# An antibody Fv against a DUF3253 protein, one substitution at a time

Let us begin with a glutamate at the end of a helix, a negative charge among lysine and arginine neighbours. It belongs to our target, a DUF3253 domain-containing protein from Alphaproteobacteria.

The target sequence: MSDPLDALEAAILRLVTERGPGGTISPTDAARAVGGDHPDGWGPLMQPARKIAVRLMKEGRLVITRKGKPVDPDDFRGVYRLSLPSGE

The starting antibody Fv: VH: QVQLVQSGAEVKKPGASVKLSCKASGYTSTNYNIHWVRQAPGQSLEWLGWINPQYDYPQYSQKFQDRVTITRDTSARTSYMELSSLRSGDTAVYFCARTKGRPLQTHLDYWGKGTLVTVSS VL: DIQMTQSPDSLAVSLGERATINCKSSQSLLDPALGKNLLAWYQQKPGQPPKVLIYWGSKRISGVPDRFSASGSGTDFTLTISSLQAADVAVYYCHQDDGRRSTFGQGTKVEIK

Backbone model:
């Protein structure tokens, strides 16, 4: 069974991985990959994408940034980007 | 280098709880998952769960989720694992472990020496 | 949780001969985002914590001898010791971790025949 939320999580992880270290994607890129290019398809996926991104960040698998800086995953507003965590 | 220093051996009676500690050193970030794995004498490795100390975000194995609580103290760089309602089958060495790398390198490079917990009447 | 099954449970091999350990998972371990199998192999000697040998199904950790190799994809994986040494006597575990939950196989004890 292909749950849209499972597909959205997979799309987020795939797209950030494709961009590689130092690269970013928008949450809209992932939403379009699952819901298509029409706003009626991707639009409803934007809040789920945010929730998934917050969880992935807390799992250490993703970083949410605004203007190049990591957010507080429990308290951020506005346009954000998604990227791979920095290695040590 | 990363070191994981675990608390000393414990002897407990059935029905009690035990809380073990794992203190980390040799790195500055707390954004690495600390895993807890146990091994009964002569038996297989058994994963209990992990915590991301930076976000106080734990994940538990299905088998143990009702009895295990994993916590942290970020200022002390220490993770804790508490196992409740102990029974003789919980006698084991309890390890903490951590990955070396991220992202998507989920293997456990760094291990503590383990803490023996003995549950006997 | 994903189930991990190793075979055999124990294995006795003459020095210098090949040892082969199999691991099967209840579902695919291929991570589609990374294109890697999230499977690792560990060696554990008595009184010691486990030591990782191989990750991503086949990539050797730096310093692990070339006689250790691994292959497989999806649900079926194999660890091979091409020429068994005395130092290789240990219990070997396969391990999956998908970034959320983790499972070890039951282990395979390798001994000298």
């Amino acid at each position: 069974m292909s749950d849209p939320l499972d597909a959205l999580e997979a799309a987020i992880l795939r797209l950030v991985t494709e961009r590689g270290p130092g690269g970013t994607i928008s949450p809209t890129d992932a939403a379009r990959a699952v819901g298509g290019d029409h706003p009626d398809g991707w639009g409803p996926l934007m809040q789920p994408a945010r929730k998934i991104a917050v969880r992935l960040m807390k799992e250490g698998r993703l970083v949410i940034t605004r203007k190049g800086k990591p957010v507080d995953p429990d308290d951020f507003r506005g346009v954000y980007r998604l990227s791979l965590p920095s290695g040590e | 280098q990363v070191q994981l220093v675990q608390s000393g051996a414990e002897v407990k009676k059935p029905g009690a709880s035990v809380k073990l500690s794992c203190k980390a050193s040799g790195y500055t970030s707390t954004n690495y998952n600390i895993h807890w794995v146990r091994q009964a004498p002569g038996q297989s490795l058994e994963w209990l769960g992990w915590i991301n100390p930076q976000y106080d975000y734990p994940q538990y194995s299905q088998k143990f989720q009702d009895r295990v609580t994993i916590t942290r103290d970020t200022s002390a760089r220490t993770s804790y694992m508490e196992l409740s309602s102990l029974r003789s089958g919980d006698t084991a060495v309890y390890f903490c472990a951590r990955t070396k790398g991220r992202p998507l390198q989920t293997h456990l490079d760094y291990w503590g020496k383990g803490t023996l917990v003995t549950v006997s009447s | 949780d994903i189930q991990m099954t190793q075979s055999p449970d124990s294995l006795a091999v003459s020095l210098g001969e090949r040892a082969t350990i199999n691991c099967k998972s209840s579902q695919s371990l291929l991570d589609p985002a990374l294109g890697k199998n999230l499977l690792a192999w560990y060696q554990q000697k008595p009184g010691q914590p486990p030591k990782v040998l191989i990750y991503w199904g086949s990539k050797r950790i730096s310093g692990v001898p070339d006689r250790f190799s691994a292959s497989g994809s999806g649900t079926d994986f194999t660890l091979t010791i091409s020429s068994l040494q005395a130092a290789d006597v240990a219990v070997y575990y396969c391990h999956q971790d998908d970034g959320r939950r983790s499972t070890f196989g039951q282990g395979t004890k390798v001994e000298i025949k």

Every structure and verdict here reflects how a prediction model saw the interface, and none was measured in a lab. H: and L: mark the antibody's heavy and light chains, target residues have no prefix, and numbering is sequential along each chain.

At the start, our glutamate, E59, lay against H:W50 and H:Y57 and formed a salt bridge with L:R100. H:N52 and H:N33 hydrogen-bonded to the backbones of K58 and E59, respectively. Farther out, H:P103 met P85, H:Y32 met E88, and L:A33 rested on the helical residues L13 and R14.

## L:R100Y

With L:R100Y in CDR-L3, the design scored far below the start. The arginine had paired with E59, despite sitting near the positive R55 and R61. Tyrosine left no reliable pose to inspect, so we can only infer that the salt bridge was worth more than any relief from repulsion.

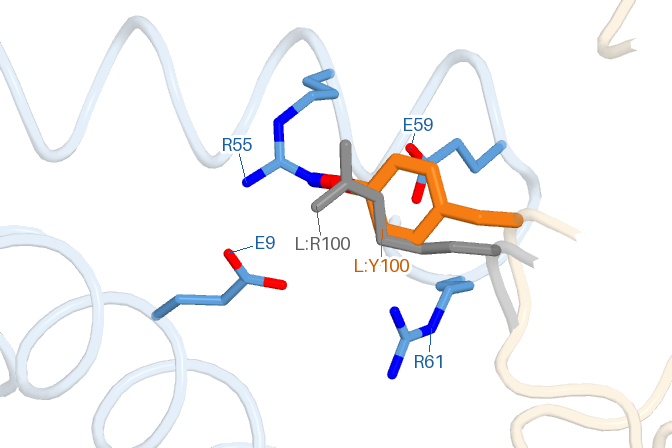
L:R100Y, with the old side chain in gray, the new one in orange, and target residues E9, R55, E59 and R61 in blue. These views use one predicted model apiece and draw its polar contacts as dashes; the text follows the consensus of the predictions, so the two can differ.

## H:Y55I

The design carrying H:Y55I in CDR-H2 was predicted to bind far worse than the start. The tyrosine had lain across M57, K58 and P73, whereas the isoleucine design could not be placed with confidence. A short, branched side chain probably could not cover the same surface as a broad ring.

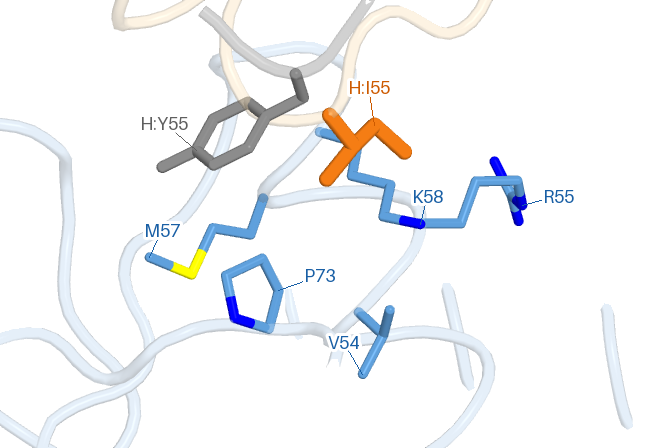
H:Y55I, laid onto the earlier design's pose, with target residues including M57, K58 and P73.

## H:Y57R

In the same loop, H:Y57R was expected to hurt the starting design badly. The ring had leaned on K58 and E59, and with arginine the pose became uncertain. Although E59 might seem an inviting partner, K58 and R55 may have repelled another positive charge.

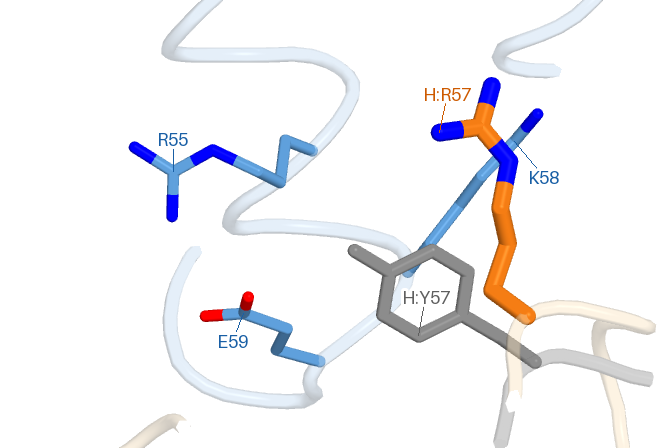
H:Y57R beside target residues R55, K58 and E59.

## H:R102G

H:R102G, in CDR-H3, scored above the start and was carried forward. The arginine had made no lasting contact, but glycine formed a backbone-to-backbone hydrogen bond with G60. H:N31 also bonded to G60, and the backbone of H:P103 to R61, while packing on P85 and L13 was lost. Glycine's flexibility plausibly let CDR-H3 settle against the target loop just past the helix.

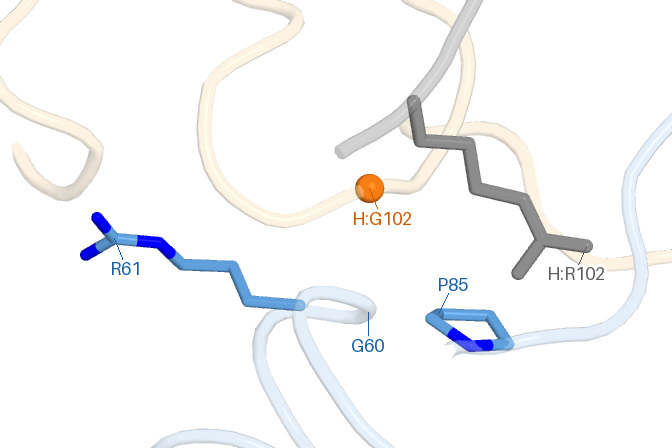
H:R102G, with the old binder laid onto the new pose, near target residues G60, R61 and P85.

## H:N52T

By the score, H:N52T in CDR-H2 was far inferior to the best design so far. Threonine kept the hydrogen bond to the K58 backbone but packed against E59 instead of K58. H:N31 switched from G60 to S86, and H:P103 lost its bond to R61. The branched side chain may have nudged the antibody off that target loop.

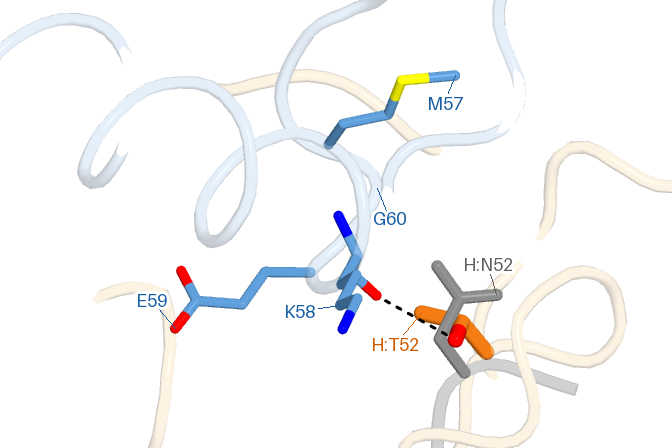
H:N52T with target residues M57, K58, E59 and G60.

## H:N33L

H:N33L, in CDR-H1, was predicted to be helpful, and it joined H:R102G in the best design so far. Leucine gave up the asparagine's hydrogen bond to the E59 backbone and only grazed that residue. H:Y57 also lost its packing on E59, while L:L34 gained contact with R14. These contacts did not readily explain the gain.

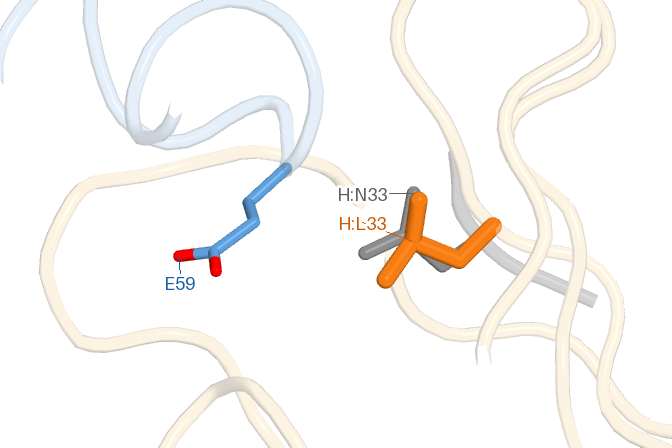
H:N33L next to target residue E59.

## H:N31H

Also in CDR-H1, H:N31H scored far below the best design so far. The asparagine had by then only skimmed G60, P85 and S86, whereas histidine pressed against P85. H:P103 traded its hydrogen bond to R61 for simple packing, and L:L34 moved from R14 to L13. Perhaps accommodating the ring shifted the wider interface.

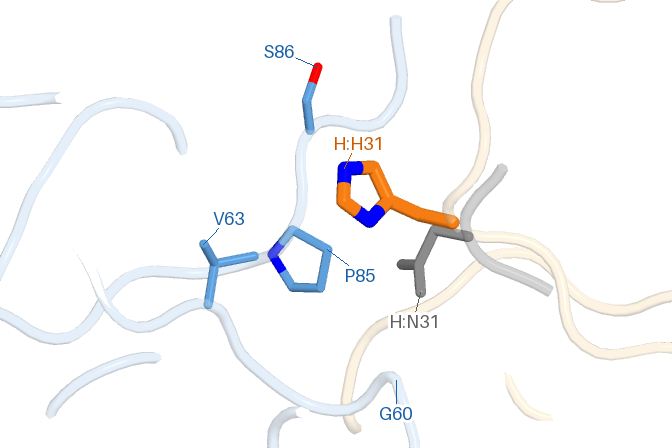
H:N31H among target residues G60, V63, P85 and S86.

## H:G102I

With H:G102I, the antibody was predicted to bind worse than the best design so far. The glycine's backbone bond to G60 disappeared, and isoleucine merely brushed G87 and E88. Next door, H:P103 let go of R61 and L84 and returned to P85, suggesting that CDR-H3 had lost the fit glycine allowed.

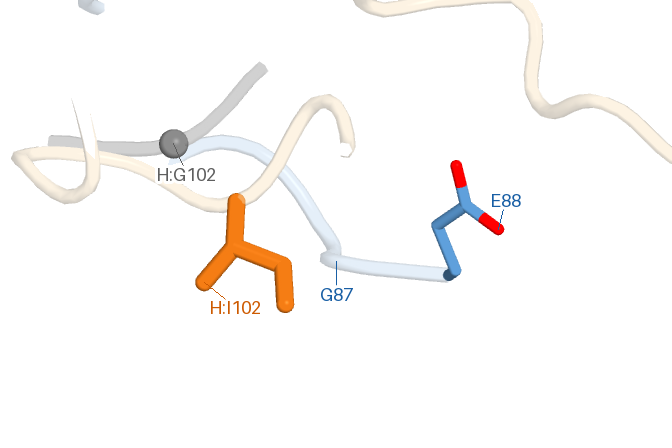
H:G102I, with the old binder laid onto the new pose, near target residues G87 and E88.

## L:G99R

L:G99R, in CDR-L3, scored about level with the best design so far and was not kept. Glycine had scarcely reached E59 and R61. Arginine packed against R61 but brought like charges together, and H:P103 lost its bond to R61. The added packing and these costs may have cancelled out.

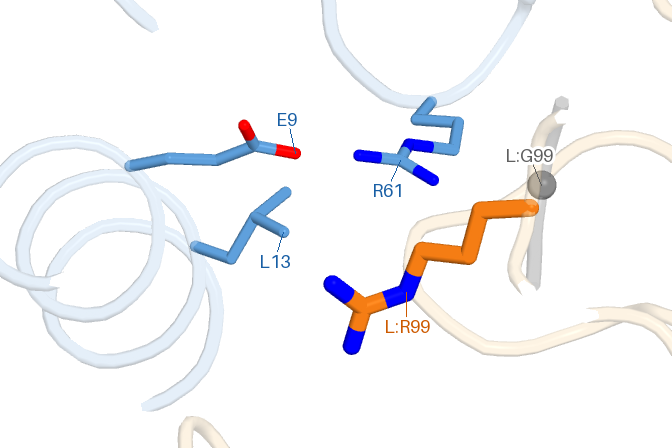
L:G99R with target residues E9, L13 and R61.

## L:D98N

The neighbouring substitution L:D98N was predicted to be harmless but no real help, so the best design so far stood. Aspartate and asparagine each made only glancing contact with R61, which suggested that the negative charge contributed little here.

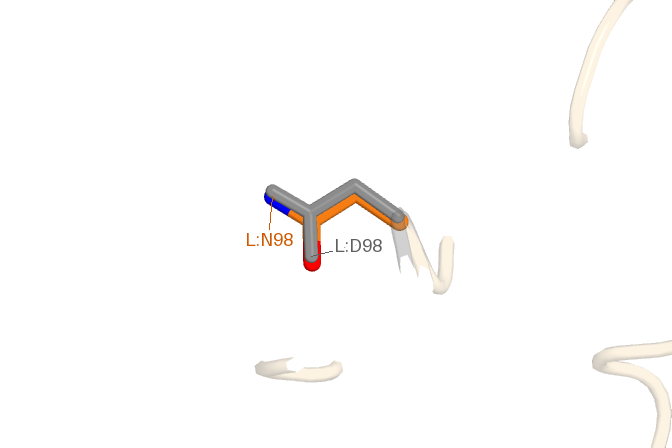
L:D98N, with no target residue close enough to be drawn.

## H:Y57R, on H:R102G+H:N33L

On this background, H:Y57R was far inferior by the score to the best design so far. Arginine lay against K58, as tyrosine had, but the salt bridge between L:R100 and E59 vanished. Both arginine designs thus fitted the idea that extra positive charge disturbed this already basic patch.

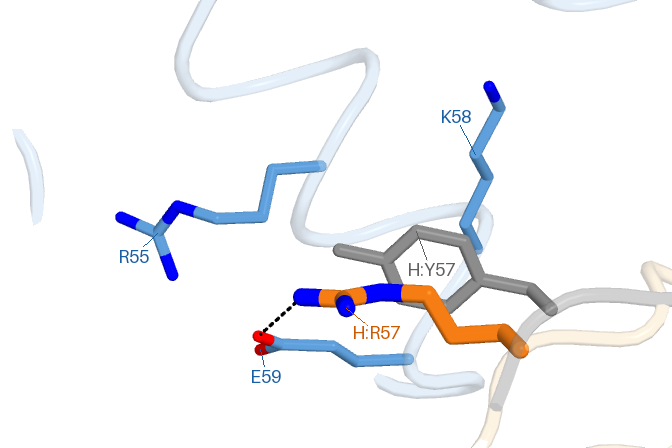
H:Y57R and the surrounding target residues R55, K58 and E59.

## H:P103K

Back in CDR-H3, H:P103K was expected to hurt the best design so far. Proline had rested on L84 while its backbone bonded to R61, whereas lysine found no stable partner. CDR-L1 also lost its contacts with A10, R14 and T17. Proline's rigid ring had probably held the loop in shape, and lysine's charge may have been unwelcome near R61.

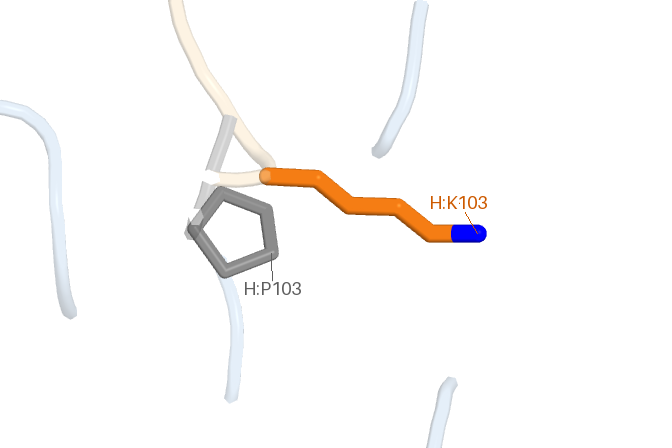
H:P103K, with the old binder laid onto the new pose and no target residue near enough to be drawn.

## H:G102A

The H:G102A design was predicted to bind far worse than the best design so far. One added methyl group cost the backbone bond to G60, and H:P103 again left R61 for P85. Arginine, isoleucine and alanine all missed G60, so the fit probably required glycine's backbone freedom or its lack of a side chain. The contacts did not clearly explain why alanine fared worse than isoleucine.

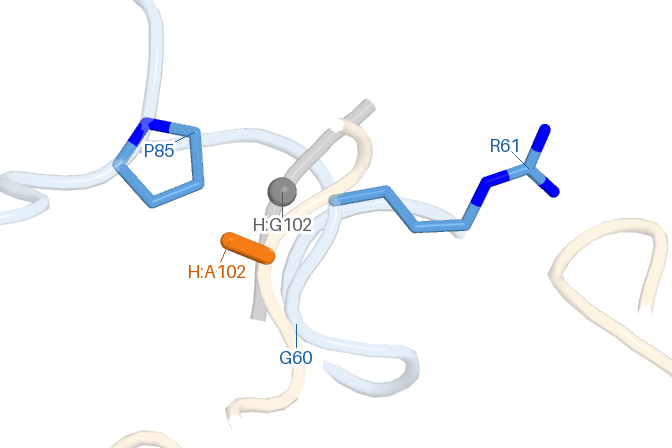
H:G102A with target residues G60, R61 and P85.

## L:A33P

In CDR-L1, L:A33P scored about the same as the best design so far and was left behind. Proline sat on A10 just as alanine had, and H:Y57 regained contact with E59. Either small nonpolar residue appeared to suit this face of the helix.

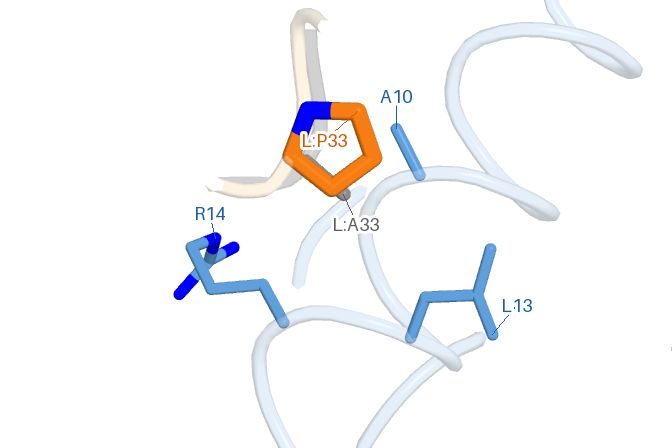
L:A33P beside target residues A10, L13 and R14.

## L:G99F

L:G99F, in CDR-L3, was superior by the score to the best design so far and was kept. Where glycine had hardly made contact, phenylalanine packed against both E59 and R61, although L:R100 lost its salt bridge with E59. The ring plausibly filled spare room along those side chains without the repulsion that arginine had brought.

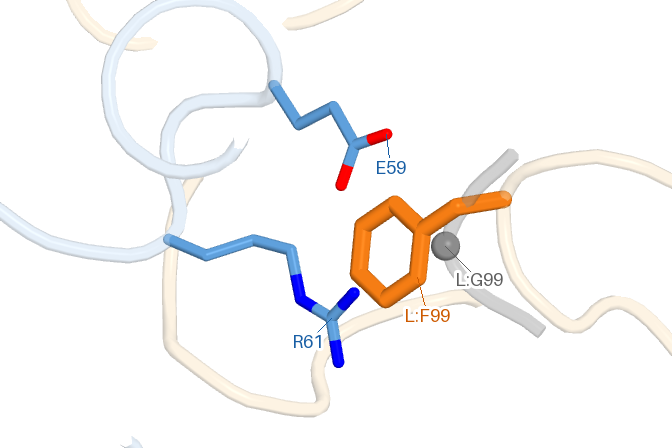
L:G99F with target residues E59 and R61.

## H:N33L+H:R102G+L:G99F

The best design overall carried H:N33L+H:R102G+L:G99F. It was predicted to bind far better than the start, with a confidently modelled interface.

Its sequence: VH: QVQLVQSGAEVKKPGASVKLSCKASGYTSTNYLIHWVRQAPGQSLEWLGWINPQYDYPQYSQKFQDRVTITRDTSARTSYMELSSLRSGDTAVYFCARTKGGPLQTHLDYWGKGTLVTVSS VL: DIQMTQSPDSLAVSLGERATINCKSSQSLLDPALGKNLLAWYQQKPGQPPKVLIYWGSKRISGVPDRFSASGSGTDFTLTISSLQAADVAVYYCHQDDFRRSTFGQGTKVEIK

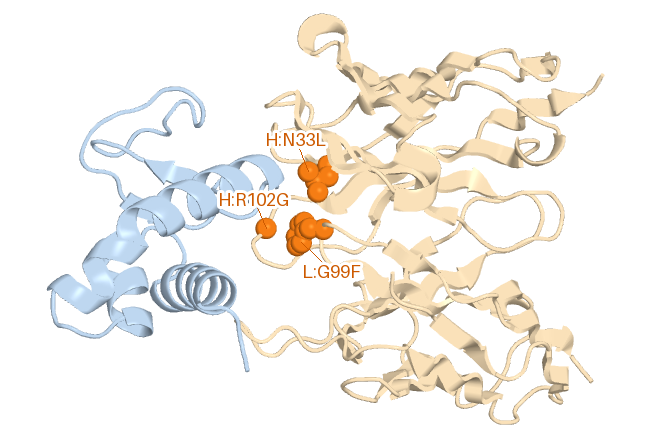
The whole final complex, with the target in pale blue, the binder in pale orange, and the side chains changed by H:N33L+H:R102G+L:G99F as orange spheres.

So what did this target want from a binder? The predictions favored a close fit around the helix end and loop from M57 to R61. In CDR-H3, that meant glycine at H:102, bonding to the G60 backbone, and proline at H:103, meeting R61 and L84. In CDR-H2, it meant the aromatic rings of H:W50, H:Y55 and H:Y57 over M57, K58, E59 and P73, with asparagine at H:52 holding the K58 backbone. In CDR-H1, asparagine was preferred at H:31, where it ended up bonded to G60, and leucine at H:33, for reasons that remained unclear.

On the light chain, the predictions favored an uncharged ring at L:99 and accepted alanine or proline at L:33. They also favored arginine at L:100, which finished paired with E9 instead of E59.

The changes they disfavored were any tested side chain at H:102, positive charge at H:57 or H:103, branched replacements at H:52 or H:55, and rings at H:31 or L:100.